Student: Which surface of the target does this minibinder cover? The target is a MoaD/ThiS family protein from Xanthomonadaceae.

Target sequence: MDRKEDGAAASAPSLADVVVLIPSGLRRFTGQAGSVDVQAETVGQALRLISDQYPLLRTQMFAGDQQLRRFINVFLNSKDIRFLQQEQTPLRPQDVITILPAIAGG

Starting binder: DIKLDGATITITRDEDGTINVFIIIEKNGKKIVRKIERLIKRIIKLAKKKGAPVTYLDKNTVVIRSKDLKIVIRIEKYDNGFTNVFIQIQKQ

Predicted starting complex, target first:
């Protein structure tokens, strides 16, 4: 049961409407979608939902034991989740998750 | 973190001294996108004028190499109107 009066984010665990931004090099695995709206509680849950929806994207982002490939970076509102709570990083409404392959080419 | 007129900027420094700049620009930040694109074009032009190798890894990613620095610049545009700019400056 949600309160309607307060625009401040509640700390209670709840699903948040967020957007996941898909880099151009991965869009052939999401039907050319560059953004995917999901409802999730944590970054890890959002990534799992997208991976379930787009199985070919999953193989590009994860190693076989569900670990993110080393060259895949995930950002929450421009902050690398490695400096937050990793997969357990909580989401708030209108958060932006960015998937970015590492840029260190030759 | 800095938020200005629909843009959020985060600058970090890795342990090896690499500087990472990540800019998220919301759809109402077209003015900021134009300014950043103009700045990047000027940086590429100056690098070419000085003979620094400029390599285009893909449509969205350019690498500039000098004797002392490797600079990676990536601009990604999304169908929801957002634009992300990622810049990495690494010592060589």
């Amino acid at each position: 049961m949600d309160r309607k009066e307060d625009g401040a984010a509640a700390s209670a665990p709840s699903l948040a409407d967020v957007v996941v931004l898909i880099p151009s090099g991965l869009r052939r695995f999401t039907g050319q979608a560059g953004s995917v709206d999901v409802q999730a509680e944590t970054v890890g849950q959002a990534l799992r939902l997208i991976s379930d929806q787009y199985p070919l994207l999953r193989t590009q982002m994860f190693a076989g034991d569900q670990q993110l490939r080393r060259f895949i970076n995930v950002f929450l509102n421009s902050k690398d989740i490695r400096f937050l709570q990793q997969e357990q990083t909580p989401l708030r409404p209108q958060d932006v998750i960015t998937i970015l392959p590492a840029i260190a080419g030759g | 973190d800095i938020k200005l007129d629909g843009a959020t900027i985060t600058i970090t420094r890795d342990e090896d001294g690499t500087i990472n700049v990540f800019i998220i620009i919301e759809k109402n930040g077209k003015k900021i996108v134009r300014k950043i694109e103009r700045l990047i074009k000027r940086i590429i032009k100056l690098a070419k004028k000085k003979g620094a190798p400029v390599t285009y890894l893909d449509k969205n990613t350019v690498v500039i190499r000098s004797k002392d620095l490797k600079i990676v610049i990536r601009i990604e545009k999304y169908d929801n109107g957002f634009t992300n700019v990622f810049i990495q400056i690494q010592k060589q």

Tutor: The binder's strands lie across the target's strand residues L21, F75, V96, T98 and L100, reaching the short helix at S24 and R27, the loops around G34 and S78, and the C-terminal tail. All structures and binding outcomes here are computed, and none comes from measurement.

Student: Binder loop residue D79 rests on target G34 and hydrogen-bonds to the G34 and S35 backbone and to the S35 side chain. True or false: D79Q strengthens binding.

Tutor: False; predicted binding gets far weaker, and no reliable pose emerges. Glutamine is longer and uncharged, so it probably cannot reproduce aspartate's close hydrogen bonds.

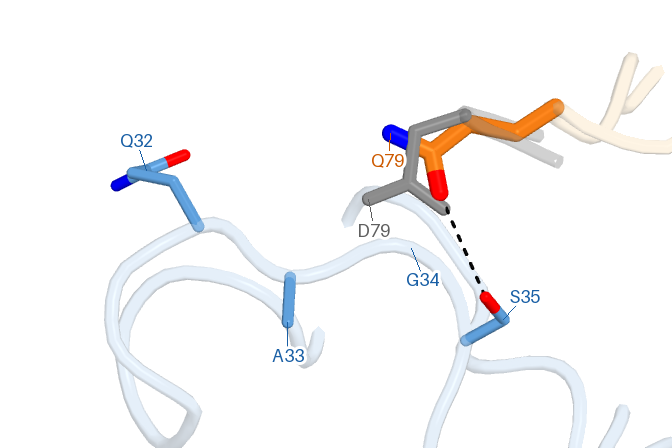
D79Q beside target Q32, A33, G34 and S35, with the old side chain gray, the new one orange and target residues blue. Throughout, dashed lines are the polar contacts of just the one model drawn; the text goes by what most predictions agree on, which may be fewer bonds.

Student: Binder I24 lies against target N77 and S78. Binder E76 touches target P23, hydrogen-bonds to S24 and forms a salt bridge with R27. What happens if we go with I24S and E76Q?

Tutor: Predicted binding gets much weaker, with no trustworthy pose. Serine gives up nonpolar bulk and glutamine gives up the charge facing R27; either could be responsible.

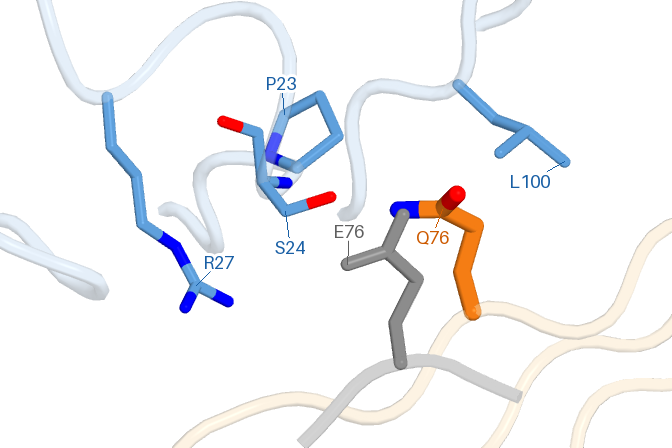
E76Q near target P23, S24, R27 and L100.

Student: Assess whether I24V alone, at that contact with target N77 and S78, damages binding.

Tutor: It does; modelled binding suffers. Valine keeps S78 but loses N77, suggesting that it is a little too short.

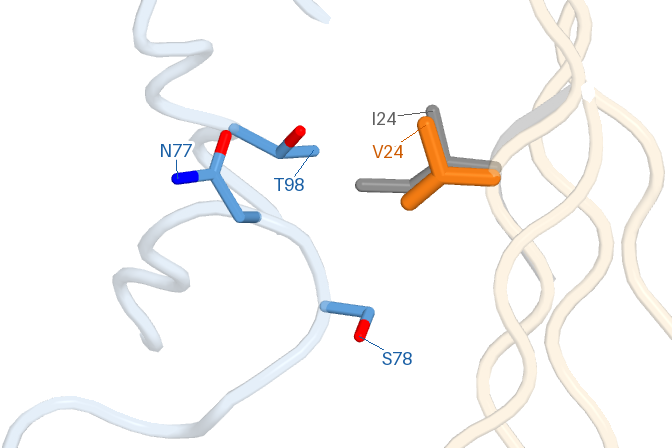
I24V near target N77, S78 and T98.

Student: Binder D1 forms a salt bridge with target K79. Does D1E leave binding intact?

Tutor: No, it is predicted to impair binding. Glutamate keeps the charge yet makes no lasting target contact, perhaps because its extra length misplaces the carboxylate.

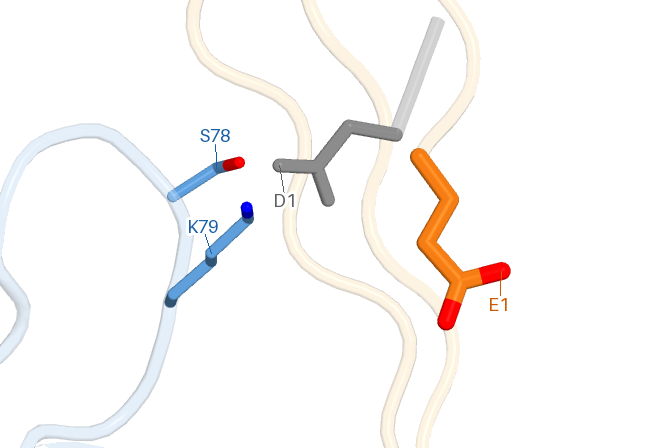
D1E near target S78 and K79.

Student: Binder strand residue N84 hydrogen-bonds to target T98. Tell me whether N84W binds better or worse than the best design so far.

Tutor: Neither; computed binding looks about equal. Tryptophan lies against target F75, S78 and T98, and the pose shifts. Binder T12 gains target F83, and binder F22 gains N73 and L100, but T10 and F22 both lose target S78. Gains and losses seem to cancel, and we keep the starting design.

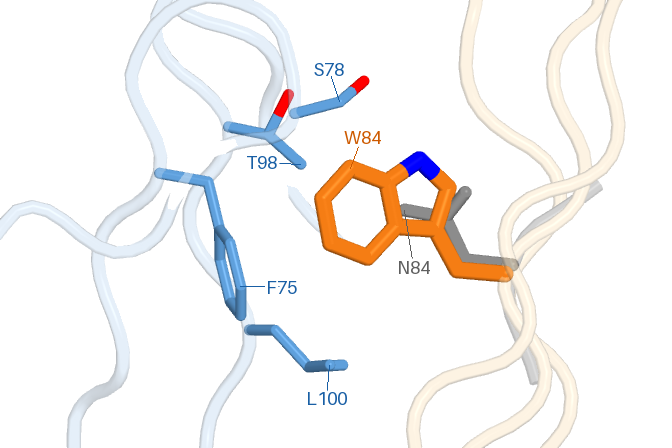
N84W near target F75, S78, T98 and L100, with the old binder laid onto the new pose.

Student: Binder D79 holds target G34 and S35, while binder F82 sits on target L21 and V96. True or false: D79G with F82L strengthens binding.

Tutor: False; expected binding is far weaker, and the binder has no convincing placement. Glycine removes the hydrogen-bonding side chain and leucine shrinks the hydrophobic one, but their effects cannot be separated.

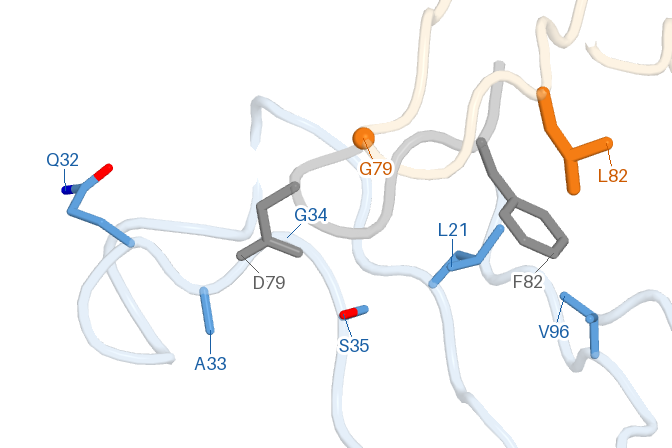
D79G and F82L near target L21, G34, S35 and V96.

Student: Binder Y78 rests on target L21 and I22. What happens if we go with Y78H?

Tutor: Predicted binding falls sharply, leaving no dependable pose. Histidine's smaller, more polar ring is probably a poor cover for that hydrophobic patch.

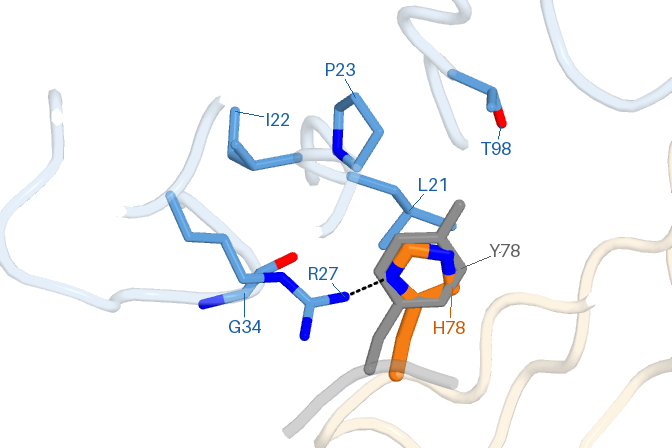
Y78H near target L21, I22, P23 and R27.

Student: Binder F82 contacts target L21 and V96, and binder F86 contacts target L100. Assess whether F82I with F86Y damages binding.

Tutor: It does; modelled binding suffers badly. Yet both new residues keep those partners. Binder R65 loses its hydrogen bond to the target's G106 backbone, while binder T61 and K70 gain target I103 and G105. These contacts don't explain so large a drop.

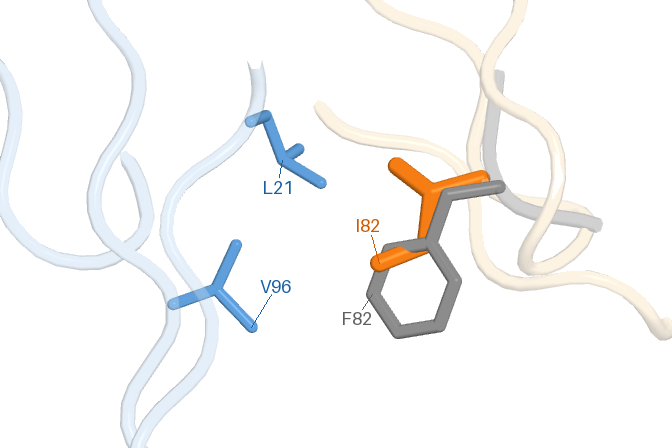
F82I near target L21 and V96.

Student: Binder strand residue T10 touches target S78 and hydrogen-bonds to its backbone and side chain. Does T10G leave binding intact?

Tutor: Yes, and it improves predicted binding, so this mutant becomes the best design so far. Glycine only grazes S78. Binder I24 also loses target N77 and S78, and N84 loses its bond to target T98. Lost contacts don't explain a gain, though removing the side chain may ease crowding against that loop.

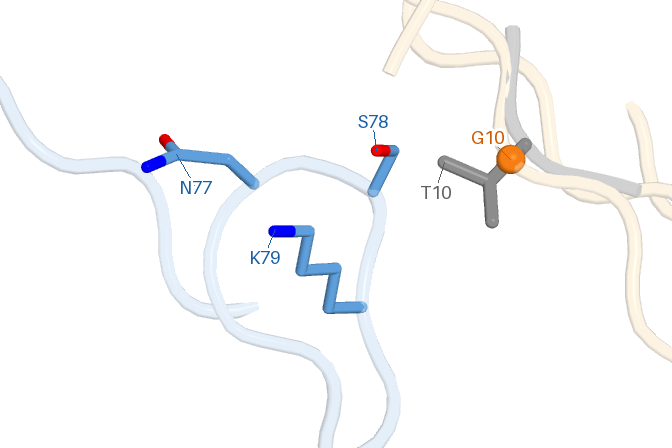
T10G near target N77, S78 and K79.

Student: With T10G in place, binder F22 touches target F75, N77, S78, T98 and L100, and binder I24 touches target L21. Tell me whether F22M with I24L binds better or worse than the best design so far.

Tutor: Better, by prediction, so both mutations carry forward with T10G. Methionine lies on target F75 and S78, and leucine on N77 and V96. Binder G10 gains a backbone hydrogen bond to target S78, T12 reaches target F83, and N84 regains target T98. The pair may let the sheet settle more snugly, but neither mutation can take the credit alone.

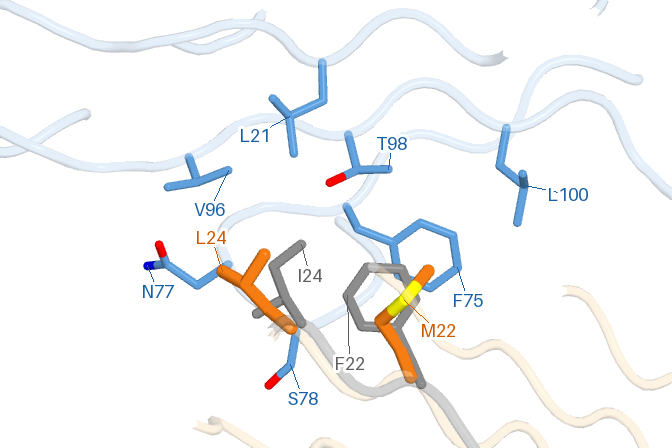
F22M and I24L near target L21, F75, N77, S78 and V96.

Student: Binder V72 contacts target I103. Binder R74 lies along target L100 and I103 and hydrogen-bonds to the P101 backbone. True or false: V72I with R74Q strengthens binding.

Tutor: False; computed binding is essentially unchanged, and neither is kept. Isoleucine still meets I103, while glutamine retains only L100. The arginine's hydrogen bond appears dispensable in this combination.

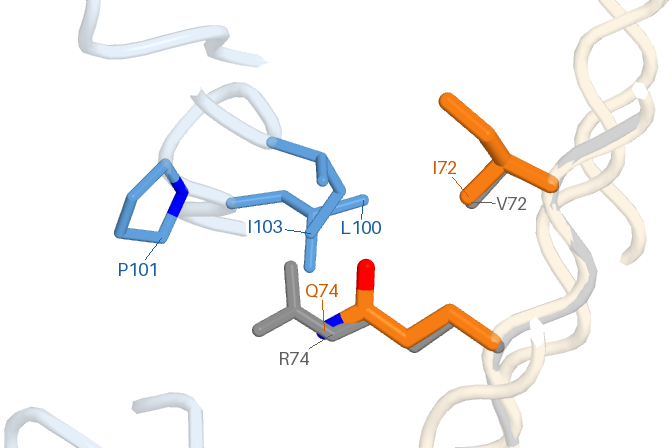
V72I and R74Q near target L100, P101 and I103.

Student: Binder I75 has no consistent target contact, whereas V72 has I103. What happens if we go with V72I and I75M?

Tutor: Nothing really; predicted binding is roughly unchanged. Isoleucine 72 keeps I103, and methionine 75 stays off the target, which probably explains the indifference.

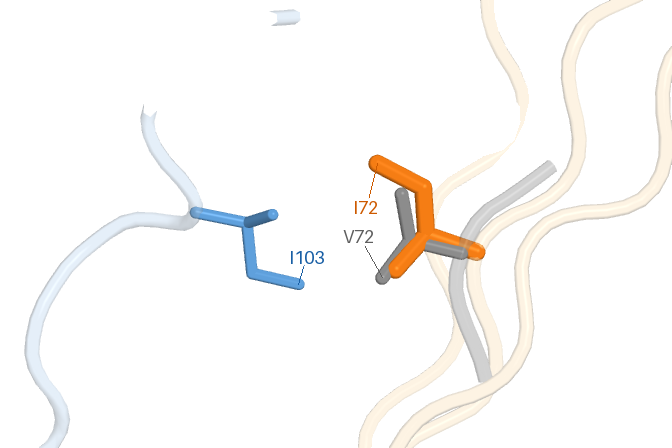
V72I, from the mutant with I75M, beside target I103.

Student: Assess whether F82N, replacing the binder's ring on target L21 and V96, damages binding.

Tutor: It does; expected binding suffers severely, and no credible pose is found. This mutation isolates position 82, and suggests that a small polar amide cannot replace a large hydrophobic group there.

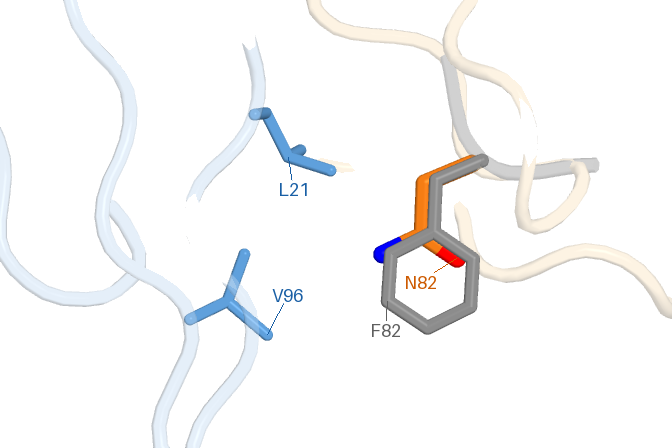
F82N near target L21 and V96, with the mutant laid onto the earlier design's pose.

Student: Binder V72 rests against target I103. Does V72I by itself leave binding intact?

Tutor: Yes, predicted binding is essentially untouched. The contact with I103 persists, and the extra carbon seems to add nothing, so valine stays.

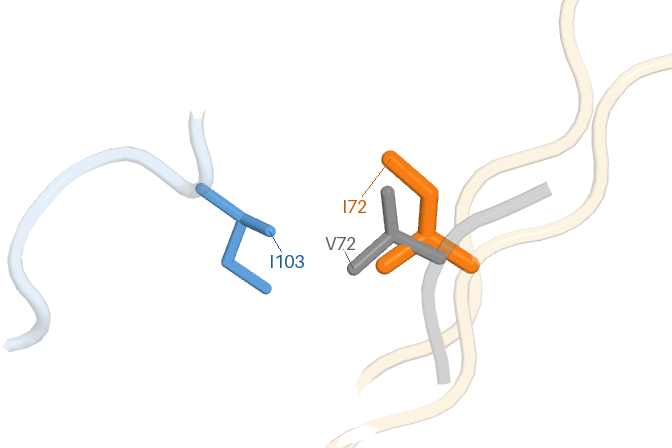
V72I on its own beside target I103.

Student: Binder F86 now touches target F75, L100 and I103. Tell me whether F86L binds better or worse than the best design so far.

Tutor: Neither; modelled binding looks about equal. Leucine merely brushes I103, so the ring's packing apparently contributes little in this design.

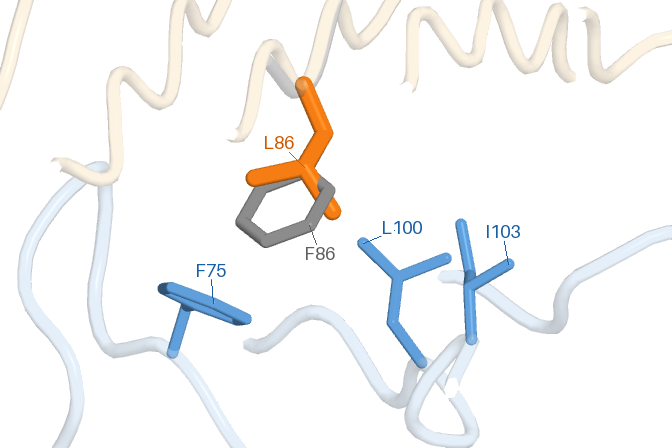
F86L near target F75, L100 and I103.

Student: Binder helix residue K35 has no stable contact with the target. True or false: K35R with F86L, which replaces the ring on target F75, L100 and I103, strengthens binding.

Tutor: False; computed binding is essentially unchanged. Neither new side chain holds a target contact, again suggesting that position 86 is forgiving. Neither mutation carries forward.

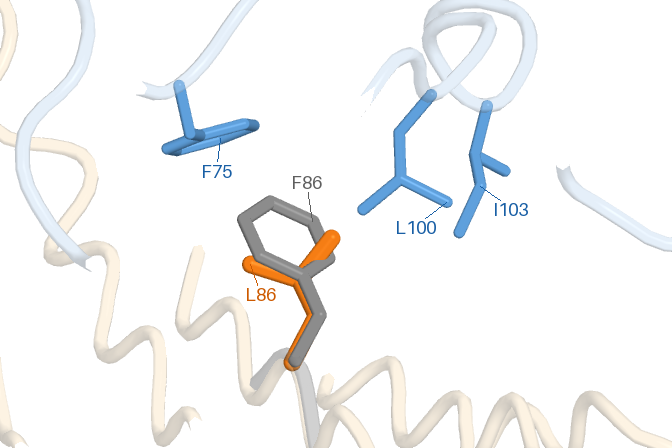
F86L, from the mutant with K35R, near target F75, L100 and I103.

Student: Binder D79 still bonds to target G34 and S35, and F82 still covers target L21 and V96. What happens if we go with D79F and F82I?

Tutor: Predicted binding gets far weaker. Phenylalanine 79 only skims target Q32, although isoleucine 82 keeps L21 and V96. Binder Y78 loses target I22, and N80 loses target S35. The missing hydrogen bonds plausibly loosen the loop, but F82I may share the blame.

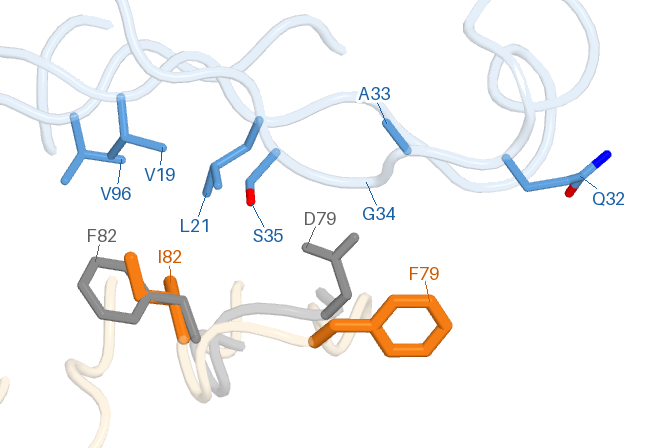
D79F and F82I near target L21, Q32, G34, S35 and V96.

Student: Assess whether D79H alone, at that same binder contact with target G34 and S35, damages binding.

Tutor: It does; modelled binding suffers. Histidine finds no steady partner, and binder N80 loses target S35. As with the other replacements, the likely problem is losing a compact carboxylate suited to accepting backbone hydrogen bonds.

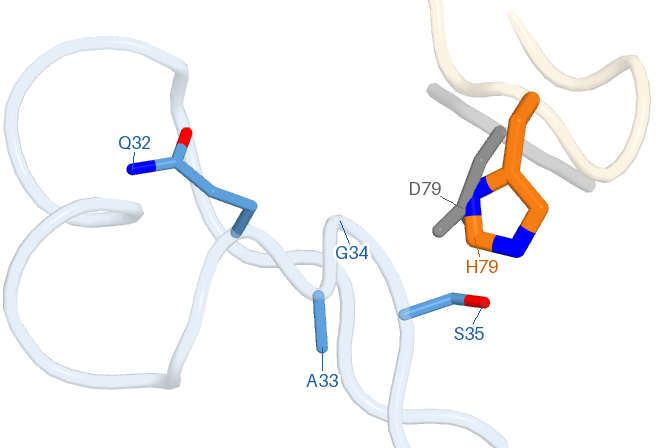
D79H near target Q32, A33, G34 and S35.

Student: Which design is best overall?

Tutor: The one carrying T10G, F22M and I24L. It is predicted to bind far better than the start, with a confidently modelled interface.

Its sequence: DIKLDGATIGITRDEDGTINVMILIEKNGKKIVRKIERLIKRIIKLAKKKGAPVTYLDKNTVVIRSKDLKIVIRIEKYDNGFTNVFIQIQKQ

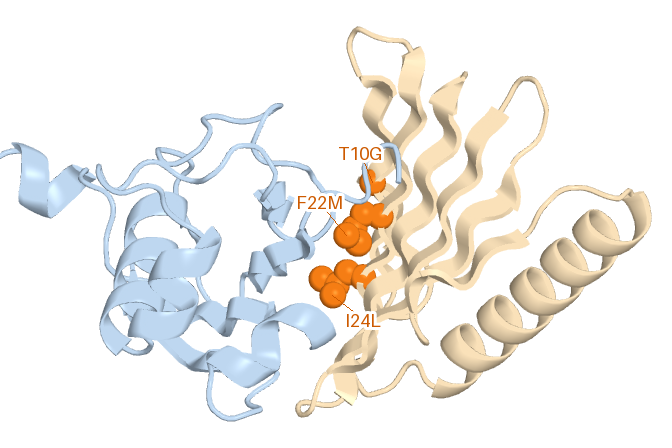
The final complex, with the target pale blue, the binder pale orange and the side chains that differ from the start as orange spheres.

Student: So what does this target want from a binder?

Tutor: The predictions favor large aromatic side chains at binder positions 78 and 82, over target L21, I22 and V96, and aspartate at 79 against target G34 and S35. They also support keeping binder E76 facing target S24 and R27, though it is never changed alone.

Around the target's S78 loop, they favor glycine at binder position 10, with methionine at 22 and leucine at 24 as a pair. Binder positions 72, 74, 84 and 86 tolerate the replacements seen there, apart from F86Y, whose own effect is unresolved.

They argue against replacing binder D79, putting smaller polar residues at 78 or 82 and, at least in the starting design, shortening I24 or lengthening D1.